The target is a UPF0147 family protein from the DPANN group.

Target sequence: MPEAIQDVVELLAQIETDFSVPKNIRIRVRNAIDVLEDDSGSLLAVKADKALEELEAVSNDSNLPTYTRTQIWHIVSLLESNK

Starting nanobody, numbered sequentially along the chain: QVQLVESGGGSVQAGGSLRLSCAASGSTSGIEIMGWYRQAPGKQRELVAAILDSGSTSYADFVKGRFTISRDNAKNTVYLQMNSLKPEDTAVYYCKALQVLDDDTGETVVYWGQGTQVTVSS

Modelled complex:
Amino acid sequence: MPEAIQDVVELLAQIETDFSVPKNIRIRVRNAIDVLEDDSGSLLAVKADKALEELEAVSNDSNLPTYTRTQIWHIVSLLESNK
Amino acid sequence: QVQLVESGGGSVQAGGSLRLSCAASGSTSGIEIMGWYRQAPGKQRELVAAILDSGSTSYADFVKGRFTISRDNAKNTVYLQMNSLKPEDTAVYYCKALQVLDDDTGETVVYWGQGTQVTVSS
């Protein structure tokens, strides 16, 4: 797994383990992590696009804390740059 | 109602190790996140590490691979293995747990332990 994608997974894990983040958001973050860590032979660009779909849903959630929205925006940028 | 009891704190010399434990008791069903915070005199309480019931973990940047969080779900206990301790790690360490009461409403309760002192002398 590329170093930049390992960084994305680490940043997502910070959101998934955040006591202030609602559970429905934590679930979507977990789904994104699972897709990125999938070792089934899918292309990175395909895995990244699937993870980006989950993160788009997070970004549209009205219950998303403001600081988490900033974290997601950074993660999305990093993931798009490295797919 | 959940009670969190920390143990394992104490005094060590720089470079030493300590292992903190936090046991949750009471109505513990639905405890999803457990973790450690610390507070040094005159500073704000800060996150050290957190762990989900699934085993997913995160660490503050200052940990730099020196601490490891782990969890025994059957015992509802979280551990913090602290290696290569520095005087800067001197603080009261608090256990925190988040319990999800209702998946449909998202209702949660947060619990804090009373804290355990860690003192690292040079």
């Amino acid at each position: 797994m590329p170093e930049a994608i390992q960084d994305v997974v680490e940043l997502l894990a910070q959101i998934e383990t955040d006591f202030s983040v609602p559970k429905n958001i934590r679930i979507r973050v977990r789904n994104a992590i699972d897709v990125l860590e999938d070792d089934s032979g899918s292309l990175l660009a395909v895995k990244a696009d699937k993870a980006l779909e989950e993160l788009e849903a997070v970004s549209n959630d009205s219950n998303l804390p403001t600081y988490t929205r900033t974290q997601i925006w950074h993660i999305v940028s990093l993931l798009e740059s490295n797919k | 109602q959940v009670q969190l009891v920390e143990s394992g704190g104490g005094s060590v010399q720089a470079g030493g190790s300590l292992r903190l434990s936090c046991a949750a008791s009471g109505s513990t069903s639905g405890i999803e996140i457990m973790g450690w915070y610390r507070q040094a005199p005159g500073k704000q309480r800060e996150l050290v590490a957190a762990i989900l019931d699934s085993g997913s973990t995160s660490y503050a940047d200052f940990v730099k691979g020196r601490f490891t969080i782990s969890r025994d779900n059957a015992k509802n206990t979280v551990y913090l293995q602290m290696n290569s301790l520095k005087p800067e790690d001197t603080a009261v360490y608090y256990c925190k747990a988040l319990q999800v009461l209702d998946d449909d409403t998202g209702e949660t309760v947060v619990y804090w332990g009373q804290g355990t002192q860690v003192t690292v002398s040079s």

All structures and binding outcomes here came from computational prediction, with no laboratory measurement.

## Round 1

Tyr59→Asp altered a CDR2 residue of the nanobody that only grazed target Gln14. The change was predicted to be very harmful, and the starting sequence remained the working design. The variant could not be placed reliably on the target. So slight a contact does not explain the loss, although the aromatic ring may have supported the nanobody's own structure.

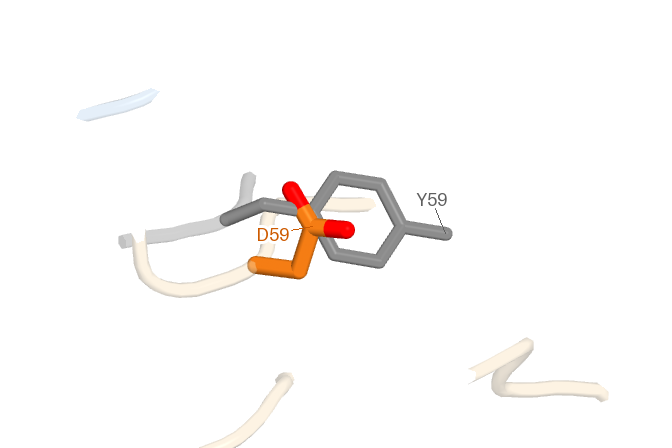
Tyr59→Asp, with no target residue near enough to draw; close-ups show the old side chain in gray, the new one in orange and target residues in blue. Throughout, dashed lines are the polar contacts of just the one model drawn; only those that persist from model to model count as bonds in the text.

## Round 2

In Ser58→Arg/Glu107→Thr, the CDR2 serine had rested against target Gln14 and Thr17 and hydrogen-bonded to the latter, while the CDR3 glutamate had made no lasting contact. Predicted to be severely harmful, the pair was dropped. No dependable binding mode emerged. A long arginine may not fit where a small hydroxyl side chain met the target helix, but the changes were not tested separately.

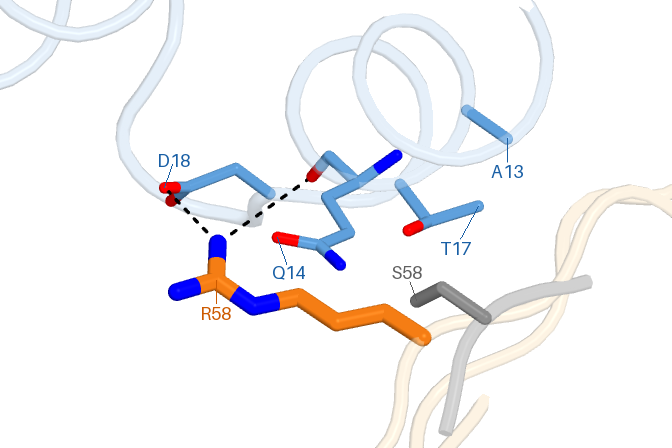
Ser58→Arg beside target Ala13, Gln14, Thr17 and Asp18.

## Round 3

Ala50→Val/Leu98→Ile changed a CDR2 alanine in marginal contact with target Thr17 and Phe19, and a CDR3 leucine that lay against Phe19. The prediction was that this would be very harmful, and the complex became uncertain. Both new side chains are hydrophobic but branch close to the backbone, so either might have spoiled the fit around the Phe19 ring.

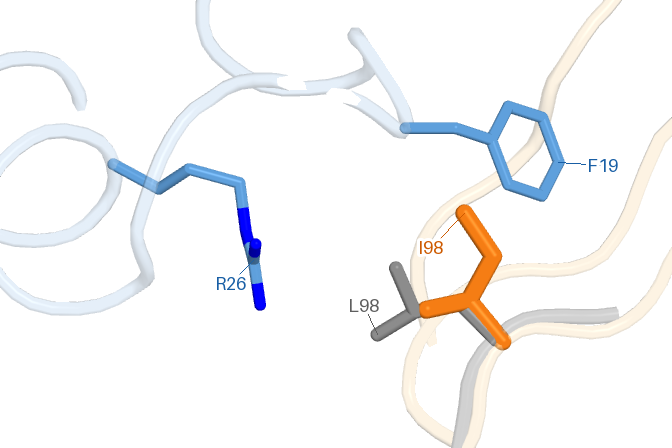
Leu98→Ile superimposed on the earlier design's pose, with target Phe19 and Arg26.

## Round 4

Glu32→Asp/Ser54→Arg involved a CDR1 glutamate that leaned on target Lys23 and formed salt bridges with Lys23 and Arg26, and a CDR2 serine with no stable contact. The combination was predicted to be harmless but of no benefit, and it was not kept. Asp32 retained only the bridge to Arg26. Arg54 paired with target Asp34 but also lay against the like-charged target Arg30, so attraction and repulsion may have offset each other.

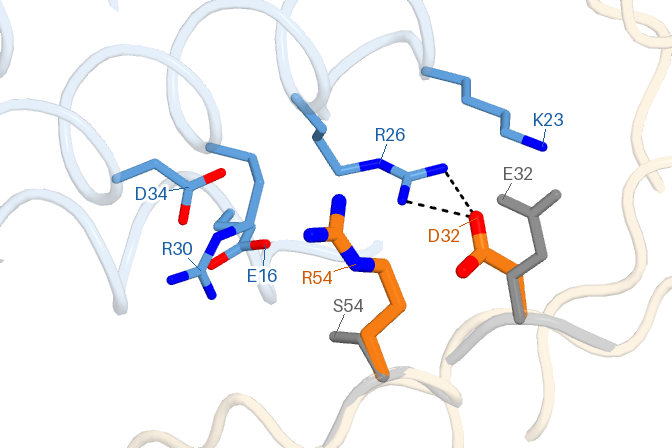
Glu32→Asp/Ser54→Arg with target Glu16, Lys23, Arg26, Arg30 and Asp34.

## Round 5

Thr57→Arg/Leu98→Phe replaced a CDR2 threonine that brushed target Ala13 and Thr17, along with the leucine against target Phe19. This was predicted to be strongly harmful, and the nanobody had no well-defined position. Aromatic rings can stack favorably, but only if there is room. Both replacements added bulk, and either could have crowded the interface.

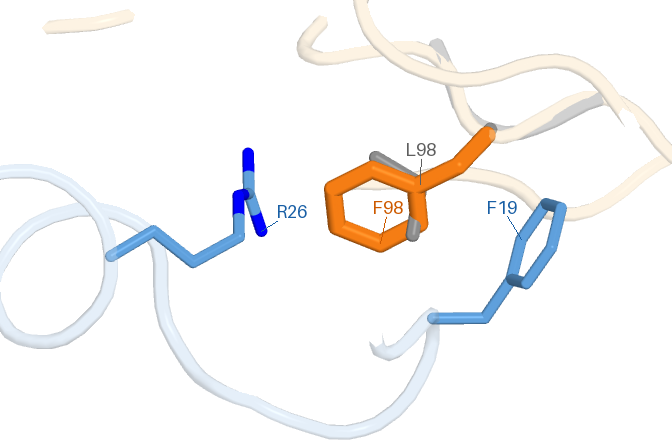
Leu98→Phe overlaid on the earlier design's pose, near target Phe19 and Arg26.

## Round 6

Ile33→Arg changed a CDR1 residue nestled among target Thr17, Phe19 and Arg26. On its own, it was predicted to be very harmful, leaving no trustworthy model of the complex. Arginine probably disrupted a compact hydrophobic contact while bringing positive charge close to Arg26.

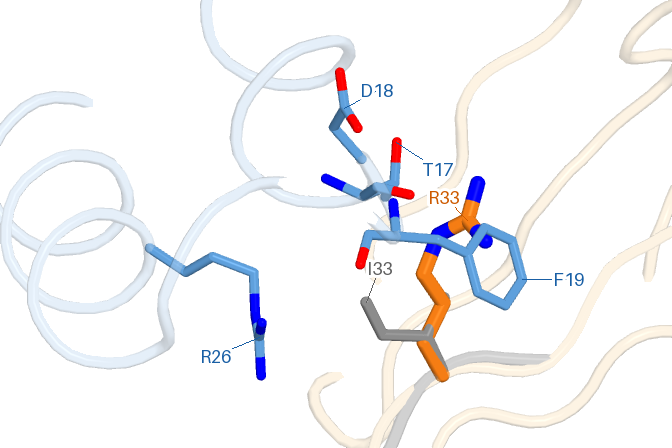
Ile33→Arg placed on the earlier design's pose, among target Thr17, Asp18, Phe19 and Arg26.

## Round 7

Ser56→Pro/Ser58→Asp removed CDR2 hydroxyls: Ser56 had hydrogen-bonded to target Glu16 and Arg30, and Ser58 to target Thr17. The pair proved severely harmful in the prediction, with no reliable docking. Proline cannot donate a hydrogen bond and restricts the backbone, while aspartate brings charge to a closely fitted site. Either could have been responsible.

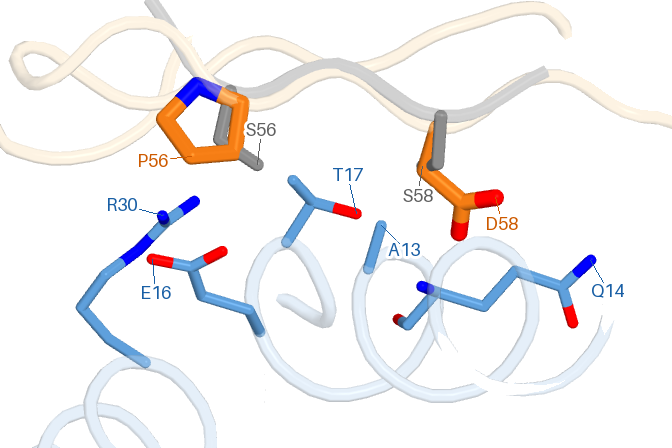
Ser56→Pro/Ser58→Asp overlaid on the earlier design's pose, with target Ala13, Gln14, Glu16, Thr17 and Arg30.

## Round 8

Ser56→Asp/Leu98→Phe again altered the serine linking target Glu16 and Arg30 and the leucine beside target Phe19. It was predicted to be very harmful, and the binding mode was unresolved. Asp56 might have been repelled by Glu16. Phe98 had now appeared in two unfavorable pairs, which cast suspicion on it without isolating its effect.

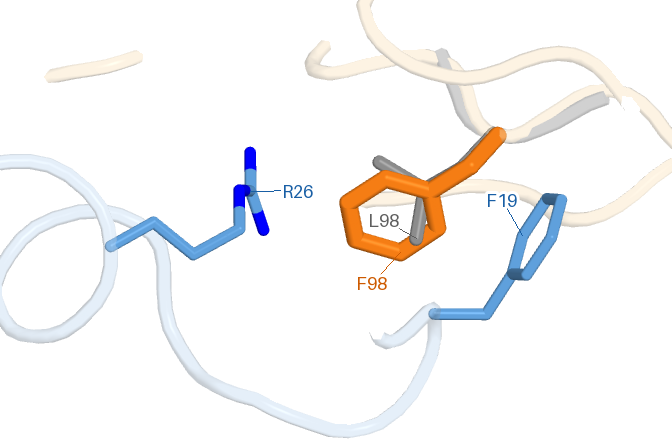
Leu98→Phe mapped onto the earlier design's pose, next to target Phe19 and Arg26.

## Round 9

Asp103→Val replaced a CDR3 residue that formed a salt bridge with target Lys23. The change was predicted to be harmless, though no improvement, so the aspartate stayed. Val103 made no persistent contact. The lost bridge apparently contributed little, perhaps because water competes well for exposed charges or because the nanobody's Glu32 also paired with Lys23.

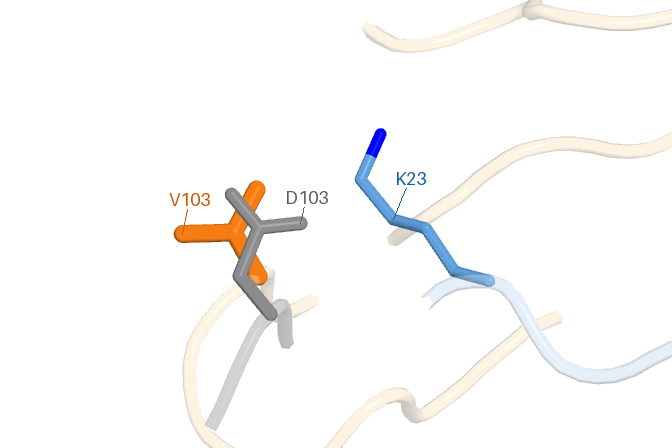
Asp103→Val near target Lys23.

## Round 10

Thr28→Val/Ser58→Ile combined a CDR1 position that made no regular contact with the serine set against target Gln14 and Thr17. A very harmful effect was predicted, and the variant could not be docked with any certainty. Isoleucine is larger than serine and has no hydroxyl to offer Thr17, making it the likelier cause, although Val28 could not be excluded.

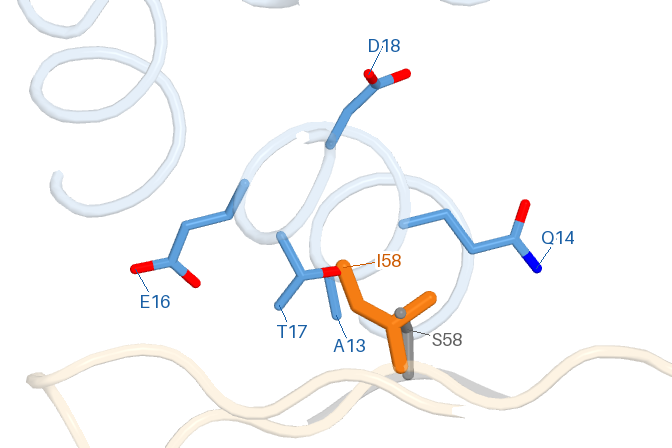
Ser58→Ile superimposed on the earlier design's pose, with target Ala13, Gln14, Glu16, Thr17 and Asp18.

## Round 11

Ser56→His/Thr57→Ser changed the serine hydrogen-bonded to target Glu16 and Arg30 and the threonine that skimmed target Ala13 and Thr17. Together they were predicted to be helpful, and the variant became the working design. His56 hydrogen-bonded to Arg30 and also lay against it, Ser57 remained peripheral, and the nanobody's Ser58 gained contact with Ala13. The histidine ring may have added contact surface while preserving polar bonding, though the smaller residue at 57 could also have helped.

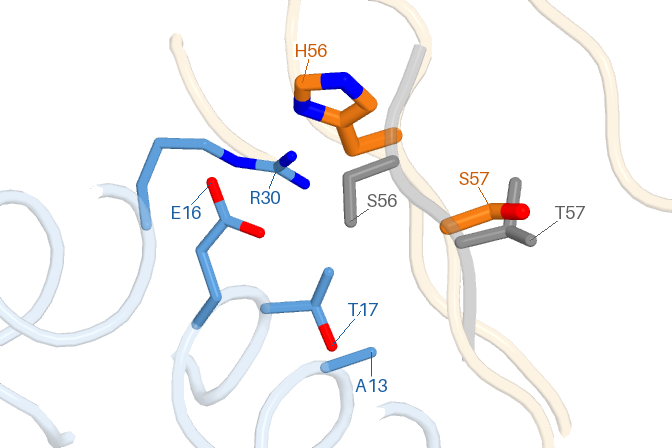
Ser56→His/Thr57→Ser with target Ala13, Glu16, Thr17 and Arg30.

## Round 12

Ser58→Phe was made alone, at a serine that now touched target Ala13, Gln14 and Thr17 and still hydrogen-bonded to Thr17. It was predicted to be severely harmful and gave no credible complex. This isolated position 58 as sensitive. Together with the arginine, aspartate and isoleucine variants, it suggested a need for a small, neutral hydrogen-bonding side chain.

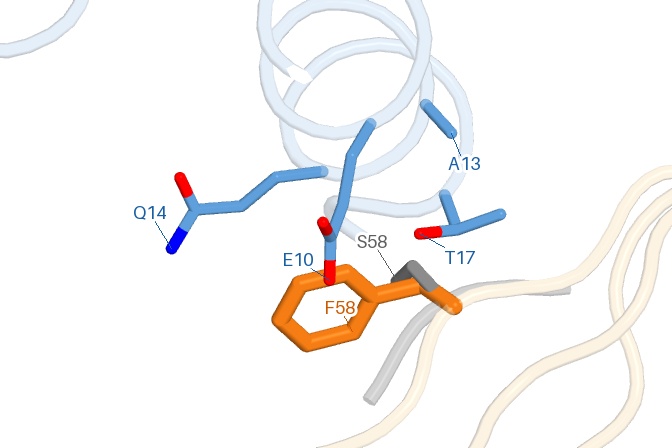
Ser58→Phe beside target Glu10, Ala13, Gln14 and Thr17.

## Round 13

Glu32→Asp/His56→Leu altered the glutamate paired with target Lys23 and Arg26 and the histidine bonded to target Arg30. The pair was predicted to be harmful and was not adopted. Asp32 bridged to Arg26 alone. Leu56 settled against target Ala13, Glu16 and Thr17 instead of Arg30, and the nanobody's Ser58 lost its contact with Ala13. Nonpolar contact may have been a poor substitute for the histidine's hydrogen bond.

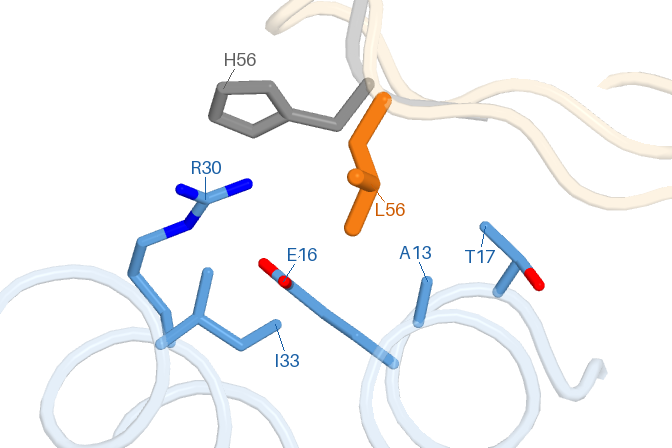
His56→Leu among target Ala13, Glu16, Thr17, Arg30 and Ile33.

## Round 14

Glu32→Asp was next tested by itself, shortening the side chain that reached target Lys23 and Arg26. It was predicted to be helpful and joined the working design. Asp32 gave up Lys23 and kept the salt bridge to Arg26. A shorter, less flexible side chain may hold that bridge at lower cost, though the contacts alone do not explain the gain. The result also pointed to Leu56 as the liability in round 13.

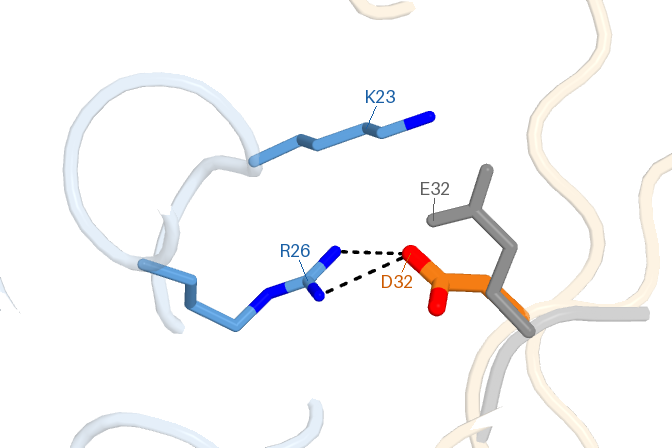
Glu32→Asp with target Lys23 and Arg26.

## Round 15

Leu52→Ala/Asp104→Glu changed a CDR2 leucine lying against target Glu16 and Thr17 and a CDR3 aspartate with no sustained contact. The prediction marked the pair as helpful, and both changes were carried forward.

Ala52 touched only Glu16, and Glu104 still had no stable partner, but other CDR2 contacts rearranged. The nanobody's Asp53 formed a salt bridge with target Arg30, and its Ser54 hydrogen-bonded to Glu16 and rested on Arg30. Meanwhile, His56 left Arg30, and Ser58 lost its close packing with Thr17 but kept the hydrogen bond. Trimming the leucine plausibly let the loop settle differently against the helices, although neither change was tested alone.

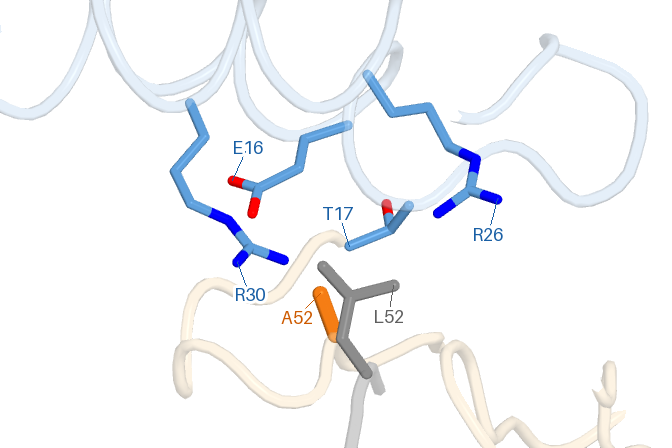
Leu52→Ala with target Glu16, Thr17, Arg26 and Arg30.

## Round 16

Asp32→Tyr replaced the CDR1 partner in the salt bridge to target Arg26. The change was predicted to be very harmful and was discarded. Tyr32 spread across target Lys23, Arg26 and Ile27 and hydrogen-bonded to target Arg30. This broader contact apparently could not make up for the negative charge that both glutamate and aspartate had offered this basic patch.

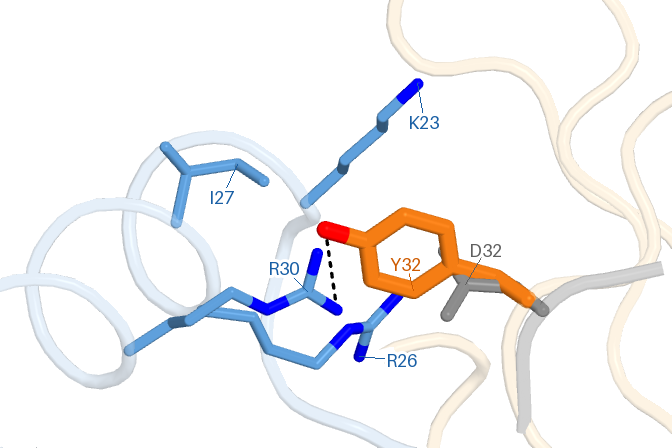
Asp32→Tyr with target Lys23, Arg26, Ile27 and Arg30.

## Round 17

Asp53→Lys/Ser54→Asp changed the aspartate paired with target Arg30 and the serine that hydrogen-bonded to target Glu16 and lay on Arg30. Predicted to be strongly harmful, the pair was rejected. The nanobody shifted on the target, and Lys53 found no lasting partner. Asp54 still touched Arg30 but sat near the like-charged target Glu16 and Asp34. The lost salt bridge and the new repulsion may both have contributed.

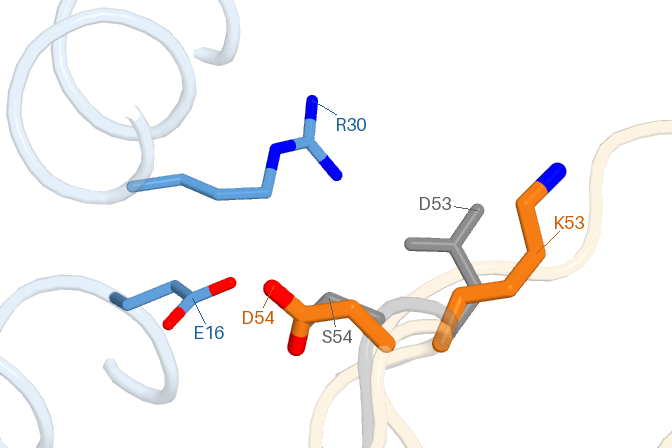
Asp53→Lys/Ser54→Asp near target Glu16 and Arg30.

## The resulting design

The best design was that of round 15, carrying Glu32→Asp/Leu52→Ala/Ser56→His/Thr57→Ser/Asp104→Glu. It was predicted to bind far better than the starting nanobody, through a confidently modelled interface.

Final sequence: QVQLVESGGGSVQAGGSLRLSCAASGSTSGIDIMGWYRQAPGKQRELVAAIADSGHSSYADFVKGRFTISRDNAKNTVYLQMNSLKPEDTAVYYCKALQVLDDETGETVVYWGQGTQVTVSS

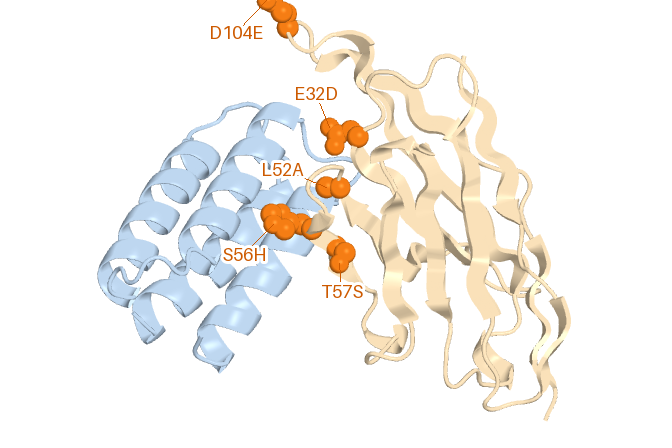
The whole final complex, with the target in pale blue, the nanobody in pale orange and side chains that differ from the start as orange spheres.

## What the predictions favored

Around the target's loop residue Phe19, the predictions favored the original aliphatic side chains at nanobody Ile33 and Leu98, with Lys96 also lying against the ring. Arginine at 33 was strongly disfavored, as was every paired change that replaced Leu98.

The target's helical arginines were best met by acidic nanobody residues: Asp32 for Arg26, preferred to both glutamate and tyrosine, and Asp53 for Arg30. Target Lys23 was contacted by nanobody Val100 and Asp103, though the Asp103 bridge appeared dispensable in the starting design.

Along target Gln14, Glu16 and Thr17, the predictions favored small or polar CDR2 residues. These were Ala52 against Glu16, Ser54 and His56 hydrogen-bonding to Glu16, and Ser58 hydrogen-bonding to Thr17. His56 also touched target Ile33, and nanobody Tyr59 was worth retaining despite its minimal contact. The main things to avoid were a larger or charged residue at 58, leucine in place of His56, loss of the negative charge at 32 and, less certainly, loss of Asp53 or an acidic residue at 54 near target Glu16 and Asp34.